Side-chain swaps in a minibinder against glycerate 2-kinase

The target is glycerate 2-kinase from Corynebacterium.

Target sequence: MTENTSPTIVIAPDSYKGRASASDAARYLGEGVRKVLPHAEIVLAPMADGGEGTAASFSGRTITLPTTDAAGRLTEASYLYDEATATAYIDVAAASGLPAVATSPVPLTGDTYGTGVLIADAQTRGARCITLALGGTATIDGGTGILVALGATPLNPRGYAVPKGGGYLSAIADIDTAQLNIPAAASEWVLLCDVHSPATGPKGAAATFGPQKGAEPEDIAILDAGLSHLCELLDVDPSTPGMGAAGGLGIGLTWLSRILHGDDSHIRLLPGAPVVAASLGLDALIERADLVITGEGRLDEQSTQGKVVGTVLDLAHPHRTPVAVATGSVHGEAPAGARVTLLIDTPDDRAQLIDAGRRIAQDYLRTSTVQG

Starting binder sequence: SELLRWIKRFKEELRNGFLTKFIQTFLFDELSKEFKKFLEDGDDDDEEIKKNFEEAKELYEKAQQ

The two are predicted to dock like this:
Amino acid sequence: MTENTSPTIVIAPDSYKGRASASDAARYLGEGVRKVLPHAEIVLAPMADGGEGTAASFSGRTITLPTTDAAGRLTEASYLYDEATATAYIDVAAASGLPAVATSPVPLTGDTYGTGVLIADAQTRGARCITLALGGTATIDGGTGILVALGATPLNPRGYAVPKGGGYLSAIADIDTAQLNIPAAASEWVLLCDVHSPATGPKGAAATFGPQKGAEPEDIAILDAGLSHLCELLDVDPSTPGMGAAGGLGIGLTWLSRILHGDDSHIRLLPGAPVVAASLGLDALIERADLVITGEGRLDEQSTQGKVVGTVLDLAHPHRTPVAVATGSVHGEAPAGARVTLLIDTPDDRAQLIDAGRRIAQDYLRTSTVQG
Amino acid sequence: SELLRWIKRFKEELRNGFLTKFIQTFLFDELSKEFKKFLEDGDDDDEEIKKNFEEAKELYEKAQQ
């Protein structure tokens, strides 16, 4: 009975928010595994679920260009372009994210124009599919900043352009498409999100996400009324699950795609983690793996509902592949079918994750030896 | 200043030929807005900004032909 000293170990964590990126976490966990299993085949497959950093989980070359942040200031942002599939992968947070405006939030005036610049650049490079990761945005503008960047201009009742930003949505009477960037607008749109929020109401974009974007109660009322008006004007159902993600960005893009194609068949709201997993070929990797390591900073009941940990568990179950979860805390019941390893309490993120990887590998070796 | 750094970078990118015409137009429009604010603030003690913006405008207009 020769012990397998060269197991295949797939490491597919989420980011540990505020601590480590998914890529760094995978690498640190792998360093820990290597200390115990020096001959293991370690496959790093960092995961994402539609938040900031999701674009980096796909294959492609990095494109970096000037654009504007949510406050309209000049900045640089990057996206990934895969020439083989003519697909651009863009985090909305790369240009229009909350970090750039964290000390001076712009809930009423913040706009997605800078993301629209990235989309237009991708079109000039030949992109035919635009995949947008919707998490981490600073904006509640219904996607109208992107519309402006693509040549669709909101007008007030007097025919003058409405300023960008969610605070001005109620002033929109019409959208002028005379200057529309038709090739960009006609893209296949994939919107990656992990929330089900509607666009409006007490569970809508403004009420749910406005406070973390710096909105006061008065701002929330203005923004919610503005998004409601925009949905009515553009004939977009505000109750559609996920329409509230990224400040209602799907409202503008649904309308844009519909006017180009005559129906909604060229725009999709999809959960991010399954899409990233499919792009990585994660199902095939898990099938051949002797162990899968995943994790996130906090494990709760929502972790198994279309997020990274839940996606890994769903893929592993049919193959009976063992799953280890490295997490800082468990709120509620631990997920069935996984062994949970709690992170040690230290400010050193690298040491914390190396230690977890080491302990997971020790547990694997002990368990496989006894059962073998 | 921040404005001067962006103007100089824009000039260098135009000379190198790496920017698409879309990005050239976007950057020129944004720099023009910031330059107008600079002039409206009444601060005329930075002739370097004025000179560099005029040079950037000339390079941009030539690149658009």
């Amino acid at each position: 009975m020769t012990e397998n000293t060269s197991p295949t170990i797939v490491i597919a964590p989420d980011s540990y928010k505020g601590r480590a990126s998914a890529s760094d976490a995978a690498r640190y966990l792998g360093e820990g595994v290597r200390k115990v299993l020096p001959h293991a085949e370690i496959v790093l497959a960092p995961m994402a679920d539609g938040g900031e950093g999701t674009a980096a989980s796909f294959s492609g070359r990095t494109i970096t260009l000037p654009t504007t942040d949510a406050a309209g200031r000049l900045t640089e942002a990057s996206y990934l372009y895969d020439e083989a599939t003519a697909t651009a992968y863009i985090d909305v947070a790369a240009a229009s994210g909350l970090p750039a405006v964290a000390t001076s939030p712009v809930p009423l005036t913040g706009d997605t124009y800078g993301t629209g610049v990235l989309i237009a650049d991708a079109q000039t490079r030949g992109a035919r599919c635009i995949t947008l990761a919707l998490g981490g945005t600073a904006t509640i503008d219904g996607g109208t900043g992107i519309l402006v960047a693509l040549g669709a201009t909101p007008l007030n009742p007097r025919g003058y352009a409405v300023p960008k930003g969610g605070g001005y949505l109620s002033a929109i009477a019409d959208i002028d498409t005379a200057q529309l960037n038709i090739p960009a607008a006609a893209s296949e749109w994939v919107l990656l999100c992990d929330v089900h929020s509607p666009a409006t109401g007490p569970k809508g974009a403004a009420a749910t996400f406005g406070p973390q974007k710096g909105a006061e109660p008065e701002d929330i009322a203005i923004l919610d009324a503005g998004l409601s008006h925009l949905c009515e004007l553009l004939d977009v159902d505000p109750s559609t699950p996920g329409m509230g993600a990224a400040g209602g960005l799907g409202i503008g893009l649904t309308w844009l795609s519909r006017i180009l194609h005559g129906d909604d068949s060229h725009i999709r709201l999809l959960p991010g983690a399954p899409v990233v997993a499919a792009s990585l070929g994660l199902d095939a990797l898990i099938e051949r793996a002797d162990l899968v390591i995943t994790g996130e900073g906090r494990l709760d009941e929502q972790s198994t509902q279309g997020k990274v940990v839940g996606t890994v568990l769903d893929l592993a179950h049919p193959h009976r592949t063992p799953v280890a979860v490295a997490t800082g805390s468990v709120h509620g019941e631990a997920p069935a079918g996984a062994r949970v390893t709690l992170l040690i309490d230290t400010p050193d993120d690298r040491a914390q994750l190396i230690d977890a990887g080491r302990r997971i590998a020790q547990d694997y070796l002990r368990t496989s030896t006894v059962q073998g | 200043s921040e404005l001067l750094r962006w103007i100089k970078r824009f000039k260098e990118e135009l000379r190198n030929g790496f920017l698409t015409k879309f990005i050239q137009t976007f950057l020129f429009d944004e720099l023009s807005k910031e330059f107008k604010k600079f002039l409206e603030d009444g601060d005329d003690d930075d002739e370097e900004i004025k000179k560099n913006f005029e040079e950037a405008k000339e390079l941009y207009e030539k690149a658009q032909q």

All structures and binding outcomes here are a computer model's predictions, not measurements.

1. Leu27, in the binder's second helix, rests against the target's Pro66. What is Leu27→Ile likely to do to binding? Prediction: Likely diminish it. The model cannot place the mutant with confidence. Isoleucine is just as greasy but branches nearer the backbone, so shape probably matters here. The starting sequence remains the working design.

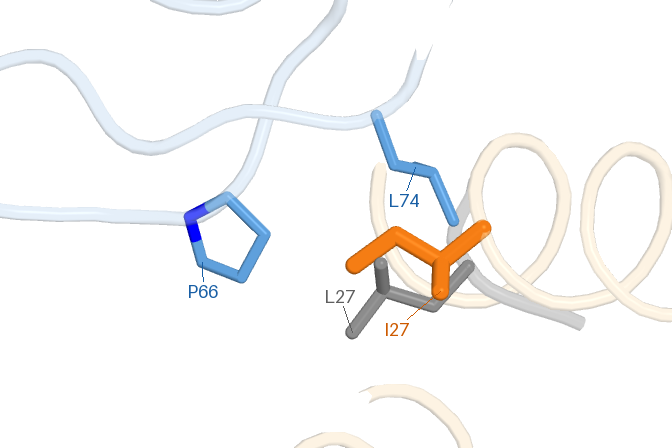
Leu27→Ile near target Pro66 and Leu74, with the old side chain gray, the new one orange and target residues blue. Throughout, dashed lines are the polar contacts of just the one model drawn; a bond that most other predictions lack is treated as absent in the text.

2. Should we expect Leu27→Arg, at the same contact with target Pro66, to leave binding intact or change it? Prediction: Change it, for the worse. No reliable pose emerges, and the swap is dropped. A long, charged side chain is presumably a poor partner for proline's nonpolar ring.

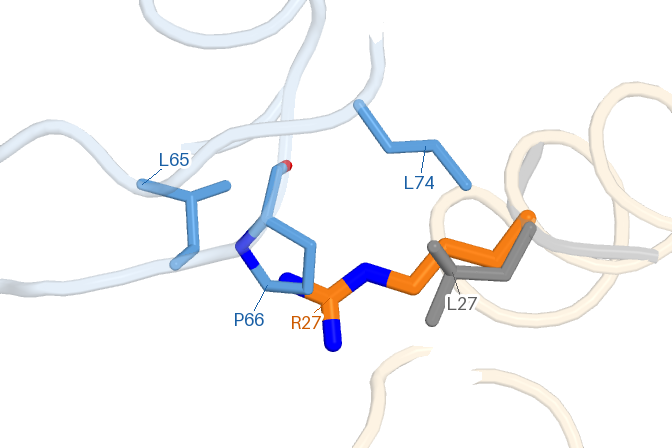
Leu27→Arg, laid onto the working design's pose, with target Leu65, Pro66 and Leu74.

3. Phe22, in the binder's second helix, touches target Val117 and Ala120. Does Phe22→Tyr, combined with Leu27→Ile at the Pro66 contact, damage the interface? Prediction: Yes, binding likely suffers. The mutant's placement is uncertain, and neither swap is kept. Leu27→Ile is unfavorable alone, so we learn only that the tyrosine does not rescue it.

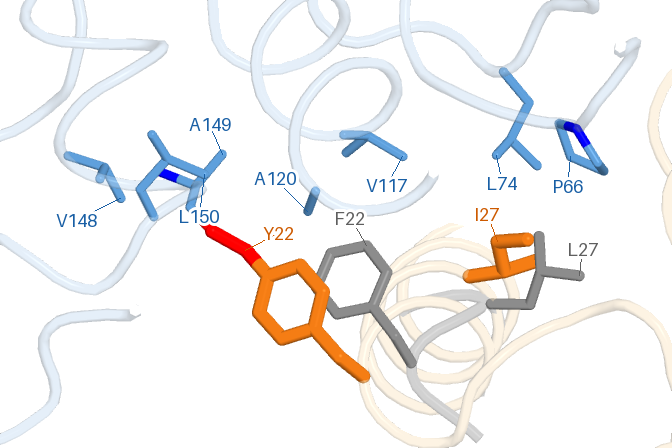
Phe22→Tyr and Leu27→Ile, with target residues including Pro66, Leu74, Val117 and Ala120.

4. Phe18, in a binder loop, has no lasting contact with the target. What is Phe18→Tyr likely to do to binding? Prediction: Likely enhance it. Tyr18 makes no consistent contact either, so the contacts do not explain the gain. This mutant becomes the working design.

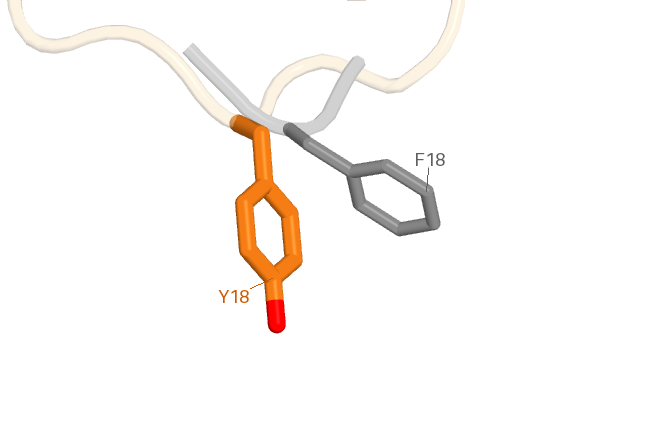
Phe18→Tyr, with no target residue close enough to draw.

5. Phe26, in the binder's second helix, lies against target Thr67, Thr68, Tyr113 and Val117. Will Phe26→Ile leave binding intact or change it? Prediction: Change it, much for the worse. The model finds no convincing pose, and the swap is discarded. In the present arrangement, a smaller side chain may be unable to span the patch that the ring covers.

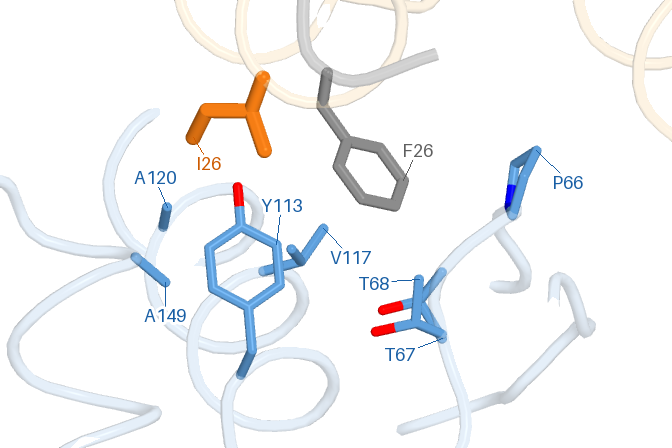
Phe26→Ile, with target residues including Thr67, Thr68, Tyr113 and Val117.

6. Glu30, in the binder's second helix, leans on target Thr68 and Leu74. Does Glu30→Asp harm the interface? Prediction: Yes, binding likely suffers badly. No dependable pose is found, and Glu30 stays. Aspartate holds its charge closer to the backbone and suits helices less well, either of which could unsettle this contact.

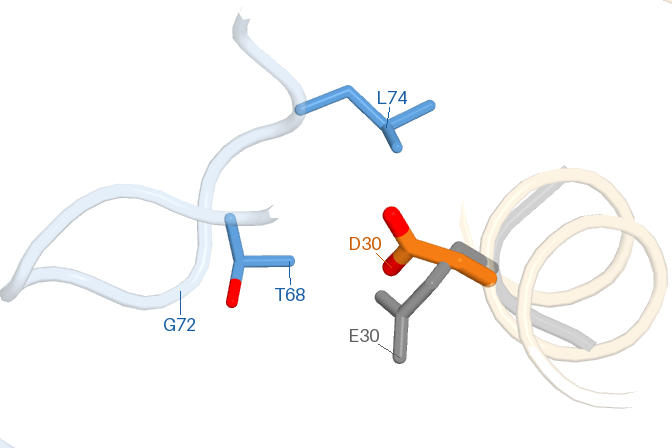
Aspartate from Glu30→Asp, overlaid on the working design's pose, with target Thr68, Gly72 and Leu74.

7. The binder's Leu27 still meets target Pro66. What should Leu27→Ser do to binding? Prediction: Likely diminish it greatly. The mutant cannot be positioned reliably, so leucine is retained. Small, polar serine offers little to a proline ring, and together with isoleucine and arginine it suggests that this site needs both leucine's shape and its nonpolar character.

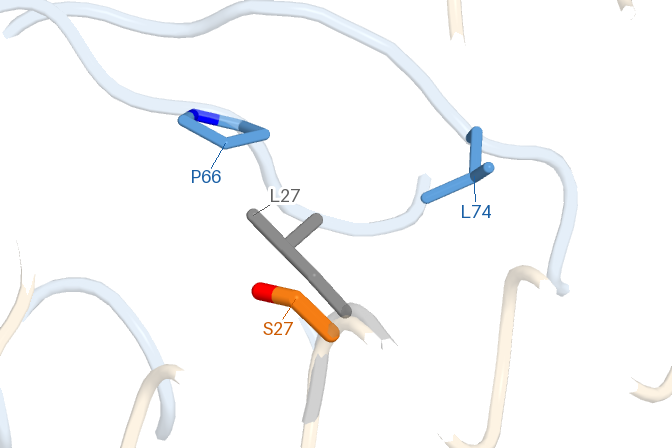
Leu27→Ser, laid onto the working design's pose, beside target Pro66 and Leu74.

8. Arg9, in the binder's first helix, forms a salt bridge with target Glu76, while Phe26 covers target Thr67, Thr68, Tyr113 and Val117. Should we expect Arg9→Leu with Phe26→Val to leave binding intact or change it? Prediction: Change it, much for the better. The binder shifts, with Leu9 against target Thr64 and Glu76, and Val26 touching only Tyr113. Binder Arg5 now reaches Glu76, Phe10 meets target Pro66 as Trp6 leaves it, and Glu13 approaches the target's like-charged Asp121. The new seating may explain why a small residue at 26 is tolerated here but not in mutant 5. Neither swap can be credited alone, and both enter the working design.

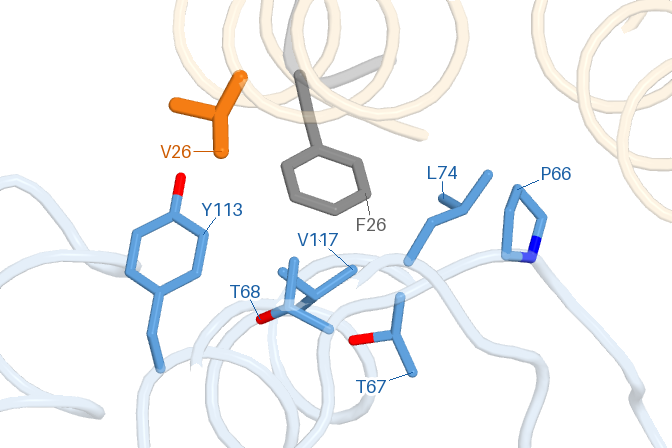
Phe26→Val, with target residues including Thr67, Thr68, Tyr113 and Val117.

9. Glu13, in the binder's first helix, touches target Pro66 and sits near Asp121, another negative charge. Does Glu13→His damage the interface? Prediction: Yes, binding likely suffers severely. His13 contacts target Leu65 and hydrogen-bonds to Arg125. Binder Trp6 gains a hydrogen bond to target Glu76 and Phe22 reaches Val148, but the binder's Leu19 loses Val117 and Asp121. The lost packing may outweigh the new contacts, and the swap is dropped.

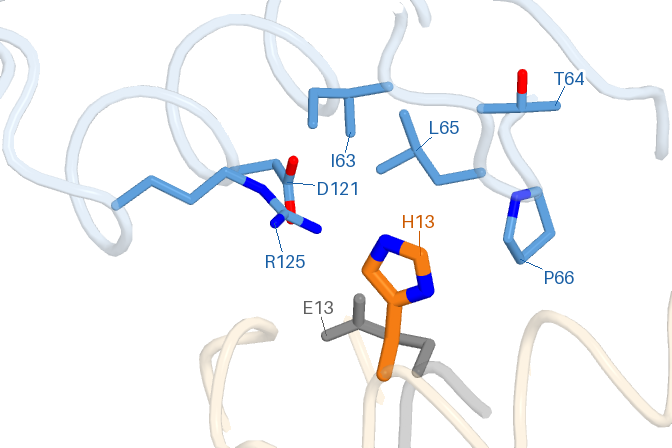
Glu13→His, with target residues including Leu65, Pro66, Asp121 and Arg125.

10. The binder's loop residue Tyr18 now lies against target Thr124 and Arg125, with a backbone hydrogen bond to Thr124. What is Tyr18→Leu likely to do to binding? Prediction: Likely diminish it. Leu18 keeps both interactions with Thr124 but misses Arg125. Binder Trp6 trades packing against target Glu76 for Pro66 and hydrogen bonds to the backbone of Thr67 and Thr75, while binder Leu19 and Leu27 lose Val117 and Pro66, respectively. An aromatic ring may lie better along the arginine and steady the loop. Tyr18 stays.

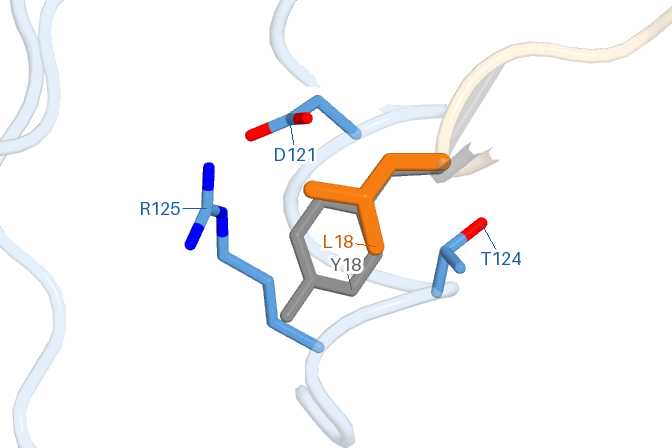
Tyr18→Leu beside target Asp121, Thr124 and Arg125.

11. The binder's Glu30 now touches only target Leu74. Should Glu30→Ala leave binding intact or change it? Prediction: Change it, for the better. Ala30 preserves the Leu74 contact and joins the working design. Alanine favors helices and removes a charge beside a nonpolar residue, which could explain why it helps where aspartate hurts, although aspartate was tried before the pose shifted.

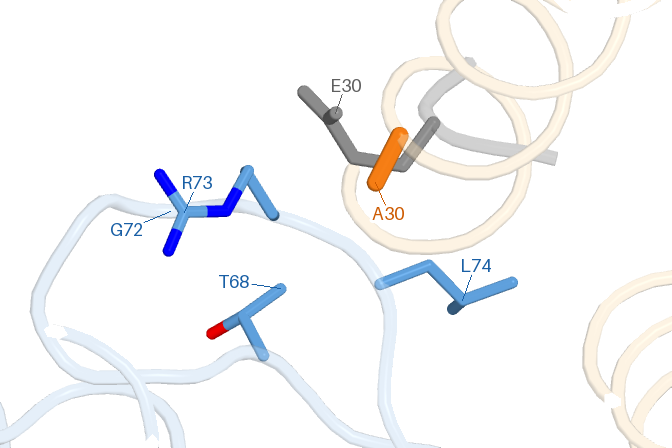
Glu30→Ala, with target Thr68, Gly72, Arg73 and Leu74.

12. The binder's Glu13 still rests on target Pro66, close to the negative Asp121. Does Glu13→Ala harm the interface? Prediction: Yes, binding likely suffers greatly. Ala13 still touches Pro66, but binder Leu9 loses that residue, and Leu19 parts from target Val117 and Ala120. As with histidine, the loop's packing slips, suggesting that glutamate helps seat its neighbors despite the like charge. It is retained.

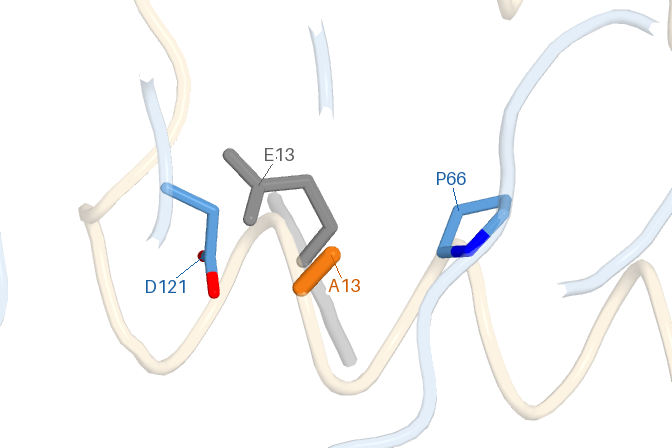
Glu13→Ala beside target Pro66 and Asp121.

13. Arg5, in the binder's first helix, lies against target Glu76 and forms a salt bridge with it, while Glu13 sits by target Pro66 and Asp121. What are Arg5→Met and Glu13→Asp together likely to do to binding? Prediction: Likely diminish it sharply. No trustworthy pose results, and neither swap is kept. Methionine cannot form the salt bridge and aspartate has less reach than glutamate, so either or both could be responsible.

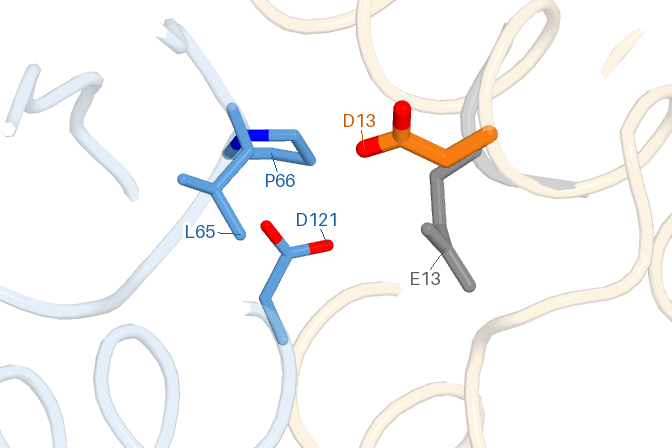
Glu13→Asp, overlaid on the working design's pose, with target Leu65, Pro66 and Asp121.

14. Trp6, in the binder's first helix, covers target Leu74, Thr75 and Glu76, while Leu27 meets target Pro66 and Thr67. Should we expect Trp6→His with Leu27→His to leave binding intact or change it? Prediction: Change it, much for the worse. The model cannot settle on a placement, and both swaps are discarded. Polar histidines probably replace these hydrophobic side chains poorly, though their separate effects are unknown.

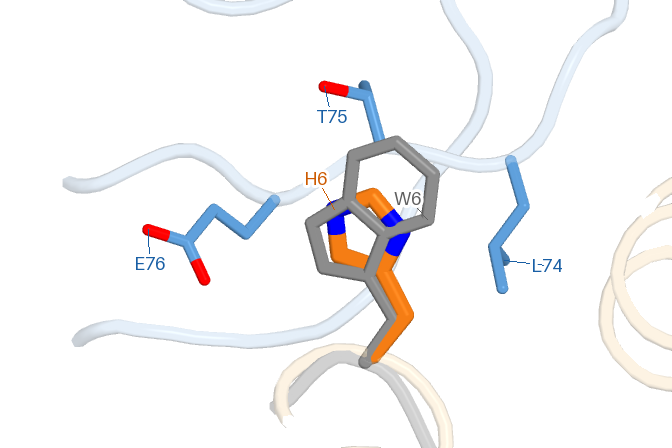
Trp6→His, laid onto the working design's pose, with target Leu74, Thr75 and Glu76.

15. Val26, in the binder's second helix, touches target Tyr113. Does Val26→Met damage the interface? Prediction: Yes, binding likely suffers. Met26 keeps the Tyr113 contact and binder Phe22 gains one with target Val148, so the contacts offer no clear explanation. The longer, more flexible chain may simply cost more to hold in place. Val26 stays.

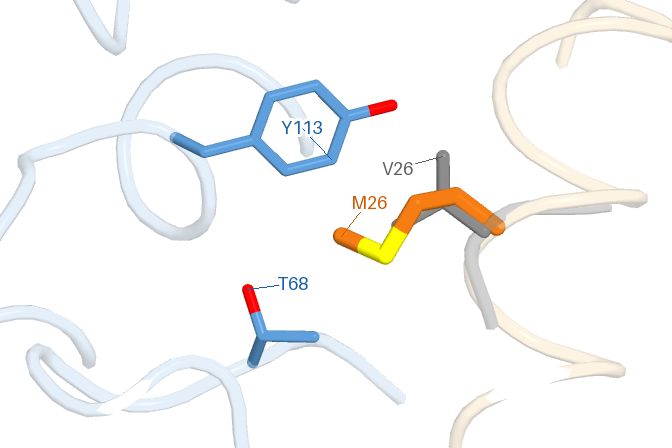
Val26→Met beside target Thr68 and Tyr113.

The best design overall is mutant 11, which carries Arg9→Leu, Phe18→Tyr, Phe26→Val and Glu30→Ala. It is predicted to bind far better than the start, and its interface is modelled with confidence.

Final binder sequence: SELLRWIKLFKEELRNGYLTKFIQTVLFDALSKEFKKFLEDGDDDDEEIKKNFEEAKELYEKAQQ

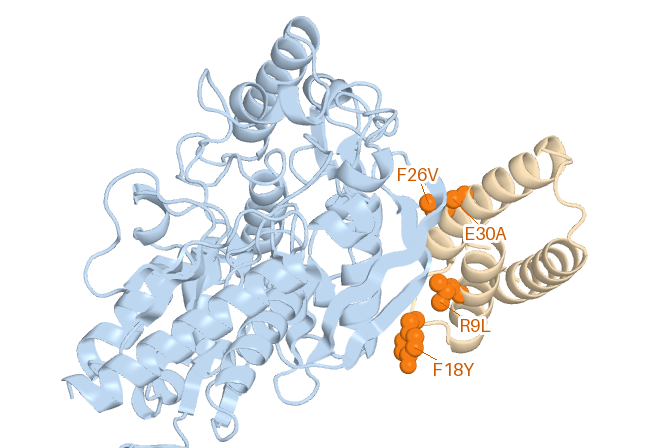
The final complex, with the target pale blue, the binder pale orange and the side chains that differ from the start as orange spheres.

For this target, the predictions favor a mostly nonpolar binder face over the strand residues around Pro66 and Leu74. The binder's Trp6, Leu9, Phe10, Leu27, Ala30 and Leu31 supply it, and Arg5 adds a salt bridge to target Glu76. Against the target's helices, the favored design sets aromatic Tyr18 by Thr124 and Arg125, aliphatic Leu19 and Ile23 on Val117, and compact Val26 on Tyr113. Leu9 and Val26 are supported as a pair, while the roles of Phe10, Leu19, Ile23 and Leu31 rest on modelled contacts alone.

The predictions also favor keeping leucine at binder position 27 over isoleucine, arginine or serine, and glutamate at 13 over histidine or alanine, despite its acidic neighbor on the target. They argue against leucine at 18, methionine at 26 and, in the earlier pose, isoleucine at 26 or aspartate at 30. Histidines at both 6 and 27 are strongly disfavored, as is methionine at 5 combined with aspartate at 13.